Target, Filamin-A from Platyhelminthes: MVTGPQRSMGYSQADAVTCSGAGLTQAYIGATNSFTVNAQNAGNDVLYVGVSGPVVPCEEVNIKHLGDNLFGVQYSVRDRGRHYIMVKWGETHIPGSPFIVDVI

Starting minibinder: SIEKIFKEYRKKNFRFVFFIQKNPNPEEQREQLKRQIKRVIKEFFDDAVEISEEEFEEIAEKIAEDLFEANKKSDYHSADFDSIFSFLKRFFSQ

Predicted starting complex, target first:
């Protein structure tokens, strides 16, 4: 069944959320690492971003709403090694989440 | 066990933040915040939580109310790992 009115109905559509940015694949101690979350076609829901490190918690994670369901995410890490970035729209991981990020 | 929950959570080496656009209806917004707080606690402590369902509801409601007040002048609601744990510590330390 195909209908045009089903898009943009305000329910959660995690599959329509995309992420991009260097901070989703590699990160650096001492730098502000960043990526963008685009939920413009995903209705209205809660954005969750979490960062898990191998030894200690990361220093900071922030979300900035850039308007129109575009979000800038910045995070800072304290140790080298494999980190995981969780990005959920509502209760659902977006495509690619959890992202694996190597910290150098 | 609240101290057990704190110890488990600190060991996860995890920080998070969430972001909720404001709802024009304050009652719906409080309920949305409460749902998100309960979800966060359950996701990270689901099998280790030894509190009653009634206590869990009360804790989530208290944290949601504090977050609602803390963000009342903003265009959105957000909370992070340290904020939620600070509320939990105060709640159980009286």
């Amino acid at each position: 069944m195909v209908t045009g009115p089903q898009r943009s109905m305000g329910y959660s559509q995690a599959d329509a959320v995309t992420c991009s940015g260097a901070g989703l694949t590699q990160a650096y101690i001492g730098a502000t690492n960043s990526f963008t979350v685009n939920a413009q076609n995903a209705g209205n829901d809660v954005l969750y971003v979490g960062v898990s490190g191998p030894v200690v918690p990361c220093e900071e994670v922030n979300i900035k709403h850039l308007g129109d369901n575009l979000f800038g995410v910045q995070y800072s890490v304290r140790d080298r090694g494999r980190h995981y970035i969780m990005v959920k729209w509502g209760e659902t991981h977006i495509p690619g989440s959890p992202f694996i990020v190597d910290v150098i | 066990s609240i101290e057990k929950i704190f110890k488990e959570y600190r060991k996860k080496n995890f920080r998070f933040v969430f972001f909720i656009q404001k709802n024009p209806n304050p009652e719906e917004q409080r309920e949305q915040l409460k749902r998100q707080i309960k979800r966060v606690i359950k996701e990270f402590f689901d099998d280790a939580v030894e509190i009653s369902e009634e206590e869990f509801e009360e804790i989530a409601e208290k944290i949601a109310e504090d977050l609602f007040e803390a963000n009342k002048k903003s265009d959105y609601h957000s909370a992070d790992f340290d904020s939620i744990f600070s509320f939990l510590k105060r709640f159980f330390s009286q």

All structures and outcomes were computed predictions, with nothing measured in an assay.

## Trial 1

With glutamate in place of Asn13 and arginine in place of Phe19 in the binder, predicted binding was much looser. Asn13 had hydrogen-bonded to target Gly53 and Val55, and Phe19 had rested against target Ile63, His65 and Phe71. The variant could not be placed reliably, perhaps because both new charges faced largely nonpolar surfaces. The starting design remained the baseline.

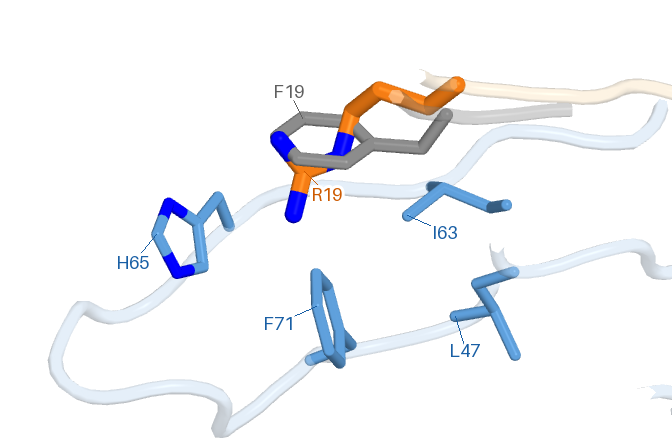
Arginine (orange) in place of Phe19 (gray), overlaid on the earlier pose, with target Leu47, Ile63, His65 and Phe71 (blue). Only one of the repeated predictions is pictured each time, with dashes for its possible hydrogen bonds; the text follows the consensus of the predictions, so the two can differ.

## Trial 2

Proline in place of Asn13 and isoleucine in place of Phe18 were predicted to strengthen binding. Pro13 kept the backbone hydrogen bond to target Gly53 but gave up the bond to Val55 and contact with Pro57. Ile18 still touched target Tyr48, though no longer Val46. Proline may have stiffened the loop before the binder's first strand, but neither change was tested alone. Both entered the baseline.

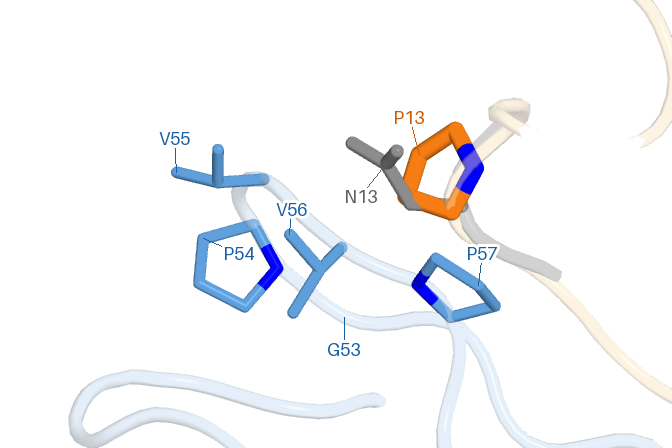
Proline in place of Asn13, with target Gly53 through Pro57.

## Trial 3

With isoleucine in place of both Val17 and Val40, predicted binding went down sharply. Val17, on the first strand, had paired with target Val49 and nestled against Val61, Asn62 and Ile63. Binder Val40 had no consistent target contact. No dependable complex emerged, so crowding by the extra methyl groups was only a guess. The baseline stood.

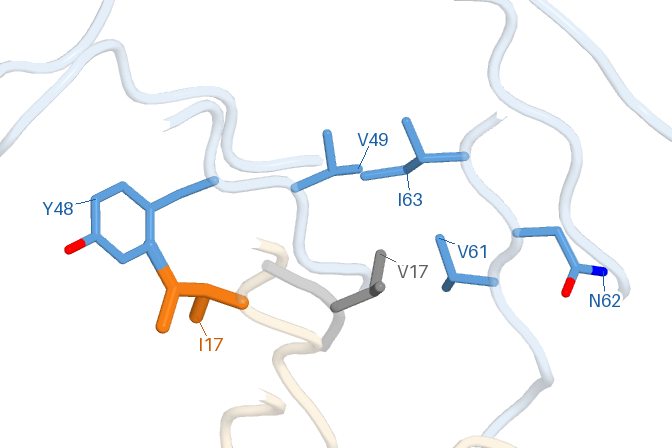
Isoleucine in place of Val17, with target Val49, Val61, Asn62 and Ile63.

## Trial 4

Introducing threonine in place of both Val17 and Tyr76 gave looser modelled binding. Thr17 kept the pairing with target Val49 and added a hydrogen bond to the backbone of Val61, but lost touch with Asn62. Binder position 76 had no lasting contact before or after. Burying a hydroxyl may have cost more than its new bond returned. Neither change was kept.

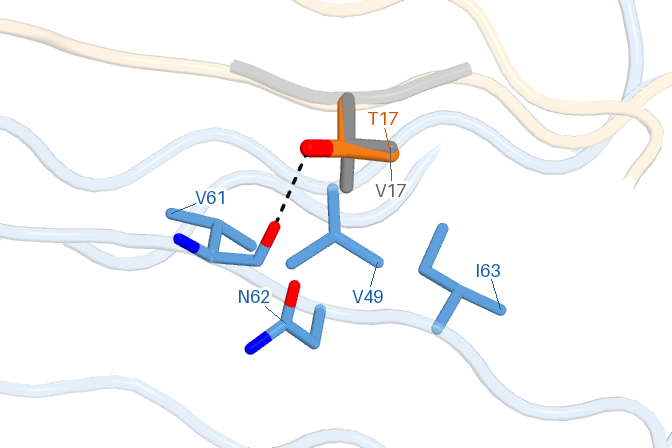
Threonine in place of Val17, with target Val49, Val61, Asn62 and Ile63.

## Trial 5

Lysine in place of Glu28 and threonine in place of Asp80 were predicted to strengthen binding. Neither position, on the binder's second helix and second strand respectively, touched the target consistently before or after. Elsewhere, binder Tyr76 gained contact with target Phe71, and binder Val17 lost contact with target Asn62. Removing two acids might have improved the charge balance, but the contacts offered no clear explanation. Both changes joined the baseline.

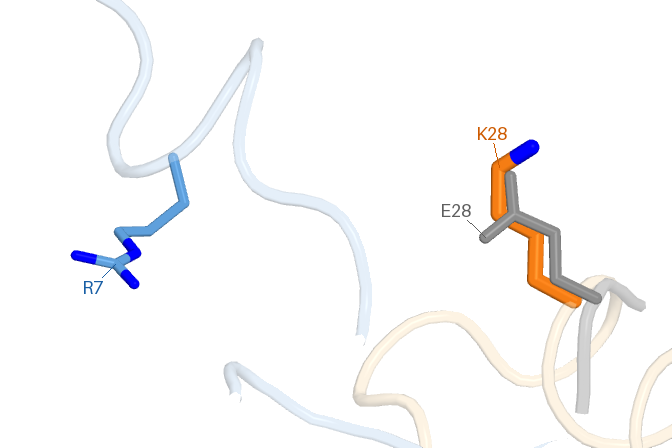
Lysine in place of Glu28, with target Arg7.

## Trial 6

With threonine in place of Val17 and lysine in place of Asp82, computed binding went down. Thr17 again bonded to the backbone of target Val61. Lys82 only grazed target Glu60, which gained a hydrogen bond from binder Thr80. Meanwhile, binder Pro13 and Tyr76 lost contact with target Val56 and Phe71, respectively. The new polar contacts apparently did not compensate, and the baseline held.

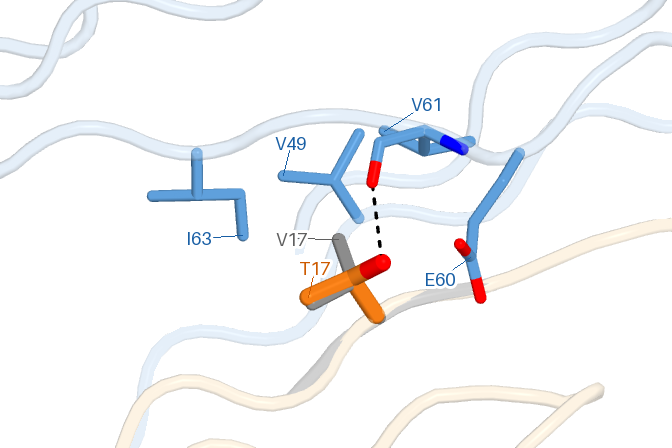
Threonine in place of Val17, with target Val49, Glu60, Val61 and Ile63.

## Trial 7

Introducing threonine in place of Val17 and serine in place of Arg39 gave much looser predicted binding. Thr17 behaved as before. Ser39, on the second helix, still touched target Glu91 but lacked arginine's salt bridge to it. That loss may have deepened the drop, even though binder Arg35 formed a replacement bridge. Both changes were discarded.

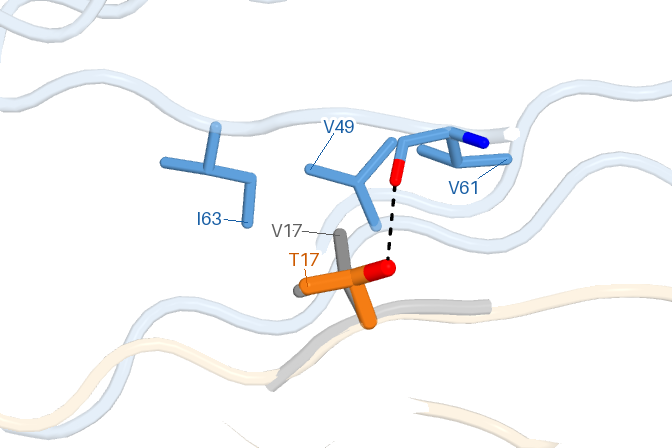
Threonine in place of Val17, with target Val49, Val61 and Ile63.

## Trial 8

Lysine in place of Phe14 and isoleucine in place of Phe19 were predicted to weaken binding greatly. The rings had lain toward opposite ends of the first strand, Phe14 against target Ser52 and Phe19 against target Ile63, His65 and Phe71. Removing both may have unseated the strand, but the modelled arrangement was too uncertain to tell. The baseline stayed.

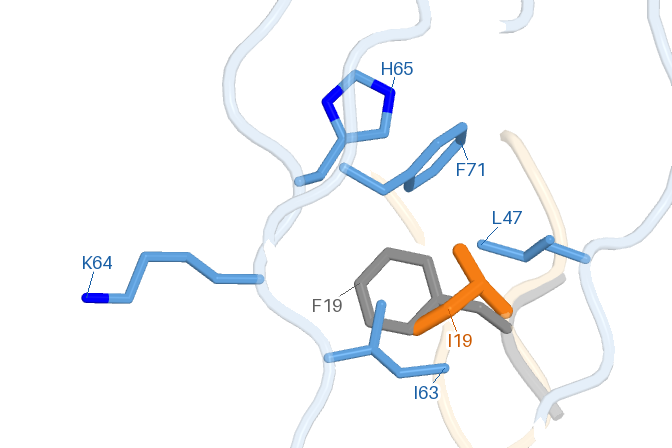
Isoleucine in place of Phe19, with target Leu47, Ile63, His65 and Phe71.

## Trial 9

With lysine in place of Phe14 and glycine in place of Asp47, expected binding fell steeply. Binder Asp47 had sat in a loop without regular target contact, whereas Phe14 had covered target Ser52. No reliable placement was found. Losing the ring was a plausible cause, though glycine could also have loosened the fold. Neither change was retained.

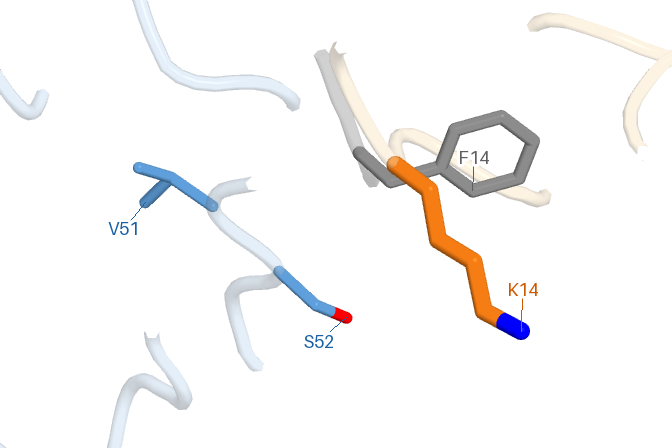
Lysine in place of Phe14, overlaid on the earlier pose, with target Val51 and Ser52.

## Trial 10

Introducing tyrosine in place of Lys11 and lysine in place of Arg15 gave far looser modelled binding. Binder position 11 only brushed target Val55 and Pro57 either way. Lys15 preserved arginine's charge, backbone bond to target Val51 and contacts with Pro57 and Cys58. Binder Gln21 and Tyr76 lost packing against target Asn44 and Phe71, respectively, which hardly explained so large a drop. The baseline was unchanged.

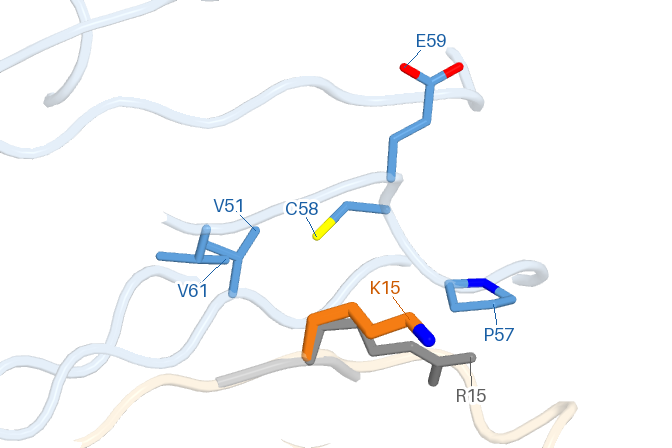
Lysine in place of Arg15, with target Val51, Pro57, Cys58 and Glu59.

## Trial 11

Lysine in place of Arg15 and phenylalanine in place of Ile18 were predicted to weaken binding substantially. The restored ring regained target Val46, but Lys15 lost target Pro57, and binder Gln21 and Tyr76 shed the same contacts as in trial 10. Two large drops sharing Lys15 suggested that arginine's broad, flat guanidinium group offered something beyond charge. The baseline held.

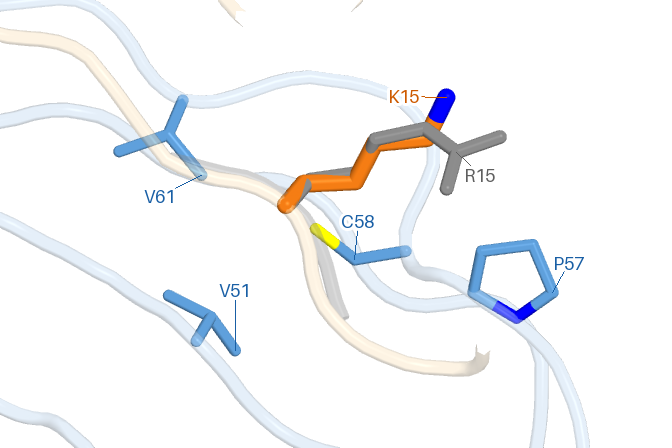
Lysine in place of Arg15, with target Val51, Pro57, Cys58 and Val61.

## Trial 12

With glutamine in place of Arg10 and methionine in place of Ile20, predicted binding went down. Gln10 skimmed target Pro57 and Met20 leaned on target Val46, like their predecessors. Elsewhere, hydrogen bonds rearranged and binder Glu43 lost its salt bridge to target Lys88. Flexible methionine may have braced the strand less well than branched isoleucine. Neither change was kept.

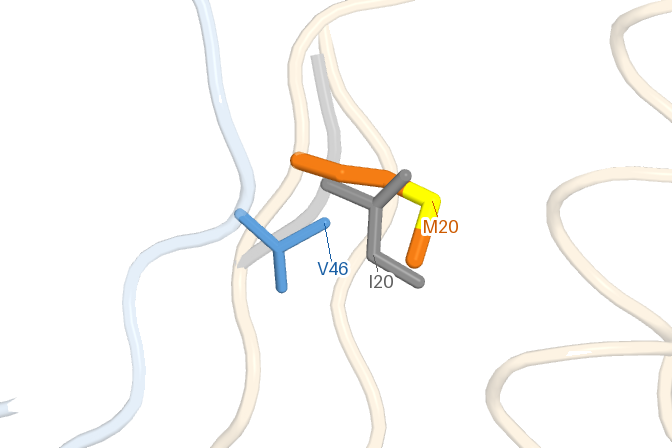
Methionine in place of Ile20, with target Val46.

## Trial 13

Introducing leucine in place of Phe14 and threonine in place of Val17 gave looser computed binding. Leu14 retained target Ser52 and added Gly50, while Thr17 repeated its bond to target Val61. Binder Pro13 switched its backbone bond from target Gly53 to Cys58. The drop resembled those with Thr17 in trials 4 and 6, so leucine may have cost little. The baseline stood.

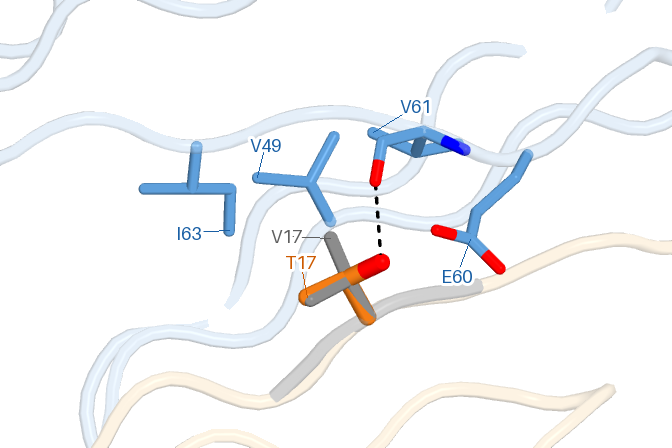
Threonine in place of Val17, with target Val49, Glu60, Val61 and Ile63.

## Trial 14

Proline in place of Phe16 and alanine in place of Phe19 were predicted to weaken binding severely. Pro16 kept contact with target Tyr48 and added Met86, while Ala19 remained paired with target Leu47 but no longer reached His65. The binder shifted, and its Pro13 left target Gly53, Val55 and Val56. Proline, lacking a backbone NH, probably disturbed the strand, and alanine filled little of the vacated space. Both were discarded.

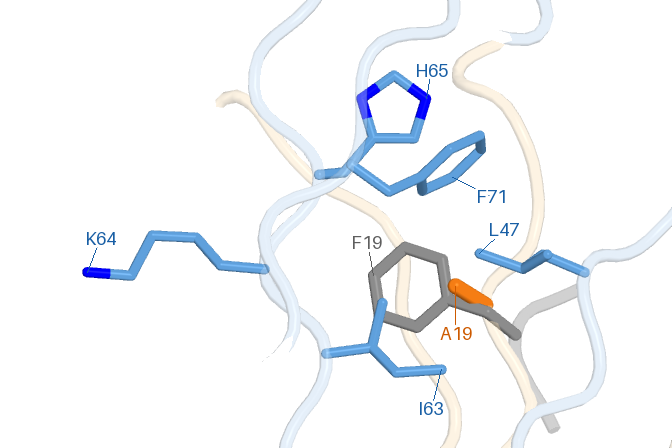
Alanine in place of Phe19, with target Leu47, Ile63, His65 and Phe71.

## Trial 15

With glutamate in place of Phe14 and proline in place of Arg39, modelled binding went far down. The changes removed the ring against target Ser52 and the charge that had paired with target Glu91, and proline may also have kinked the second helix. No trustworthy complex was obtained, and the baseline remained.

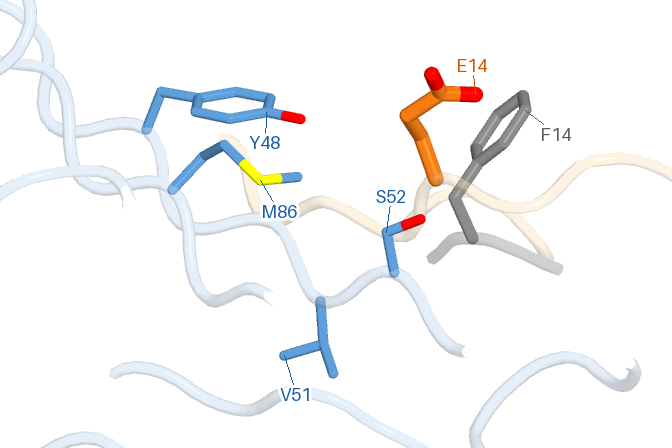
Glutamate in place of Phe14, overlaid on the earlier pose, with target Tyr48, Val51, Ser52 and Met86.

## Trial 16

Introducing isoleucine in place of Phe19 and serine in place of Arg39 gave much looser predicted binding. Ile19 held on to target Leu47 and Ile63 but missed His65 and Phe71, suggesting that a smaller hydrophobic group could not span this patch. Ser39 lost target Glu91 altogether. Neither change was carried forward.

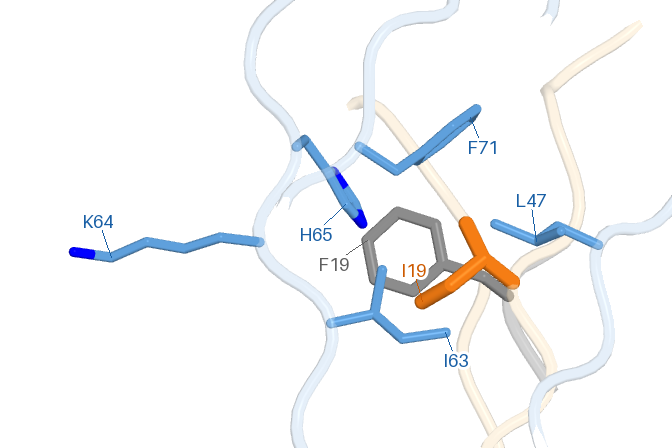
Isoleucine in place of Phe19, with target Leu47, Ile63, His65 and Phe71.

## Trial 17

Tyrosine in place of Lys11 and valine in place of Phe16 were predicted to weaken binding greatly. Lys11 had scarcely reached target Val55 and Pro57, while Phe16 had rested on target Tyr48. The variant's placement was uncertain. Losing that aromatic contact may have mattered, although Tyr11 had also featured in another large drop. The baseline stayed.

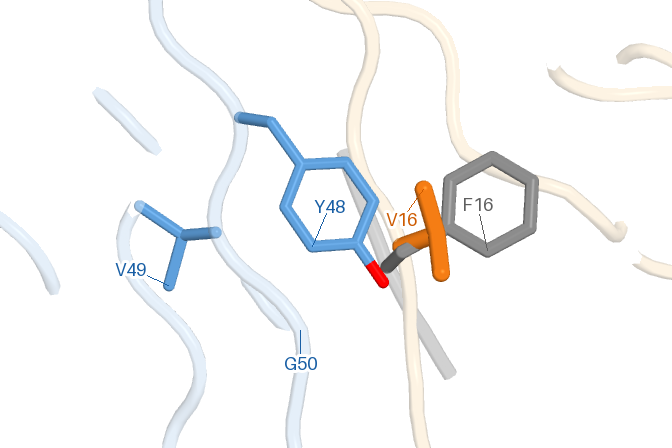
Valine in place of Phe16, overlaid on the earlier pose, with target Tyr48, Val49 and Gly50.

## Final design and target preferences

The best design came from trial 5 and carried Pro13, Ile18, Lys28 and Thr80. It was predicted to bind far better than the start.

Final sequence: SIEKIFKEYRKKPFRFVIFIQKNPNPEKQREQLKRQIKRVIKEFFDDAVEISEEEFEEIAEKIAEDLFEANKKSDYHSATFDSIFSFLKRFFSQ

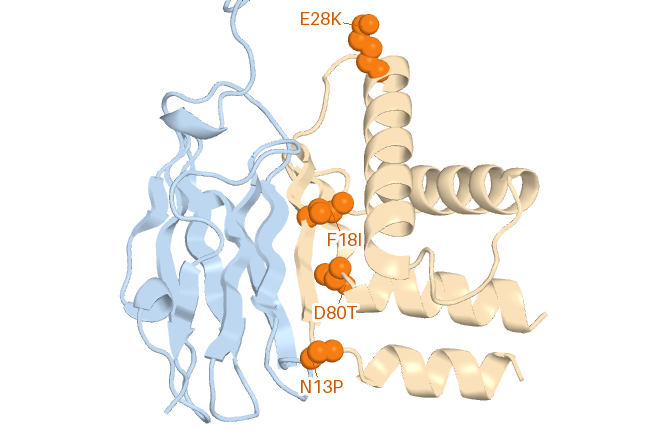
The final complex, with the target pale blue, the binder pale orange and side chains that differ from the start as orange spheres.

The predictions favored a binder strand whose positions 15, 17 and 19 paired with the backbone of target Val51, Val49 and Leu47. Because changes came in pairs, side-chain preferences remained inferences: arginine at 15 against target Pro57 and Cys58, small nonpolar valine at 17 against target Val61 and Ile63, and phenylalanine at 19 across target Ile63, His65 and Phe71.

Around that core, the favored binder had proline at 13, aromatic rings at 14, 16 and 76, and isoleucines at 18 and 20. Its Arg39 and Glu43 formed salt bridges with target Glu91 and Lys88, respectively. The predictions argued against charge at 14, lysine at 15, threonine or isoleucine at 17, loss of the rings at 16 or 19, and serine or proline at 39.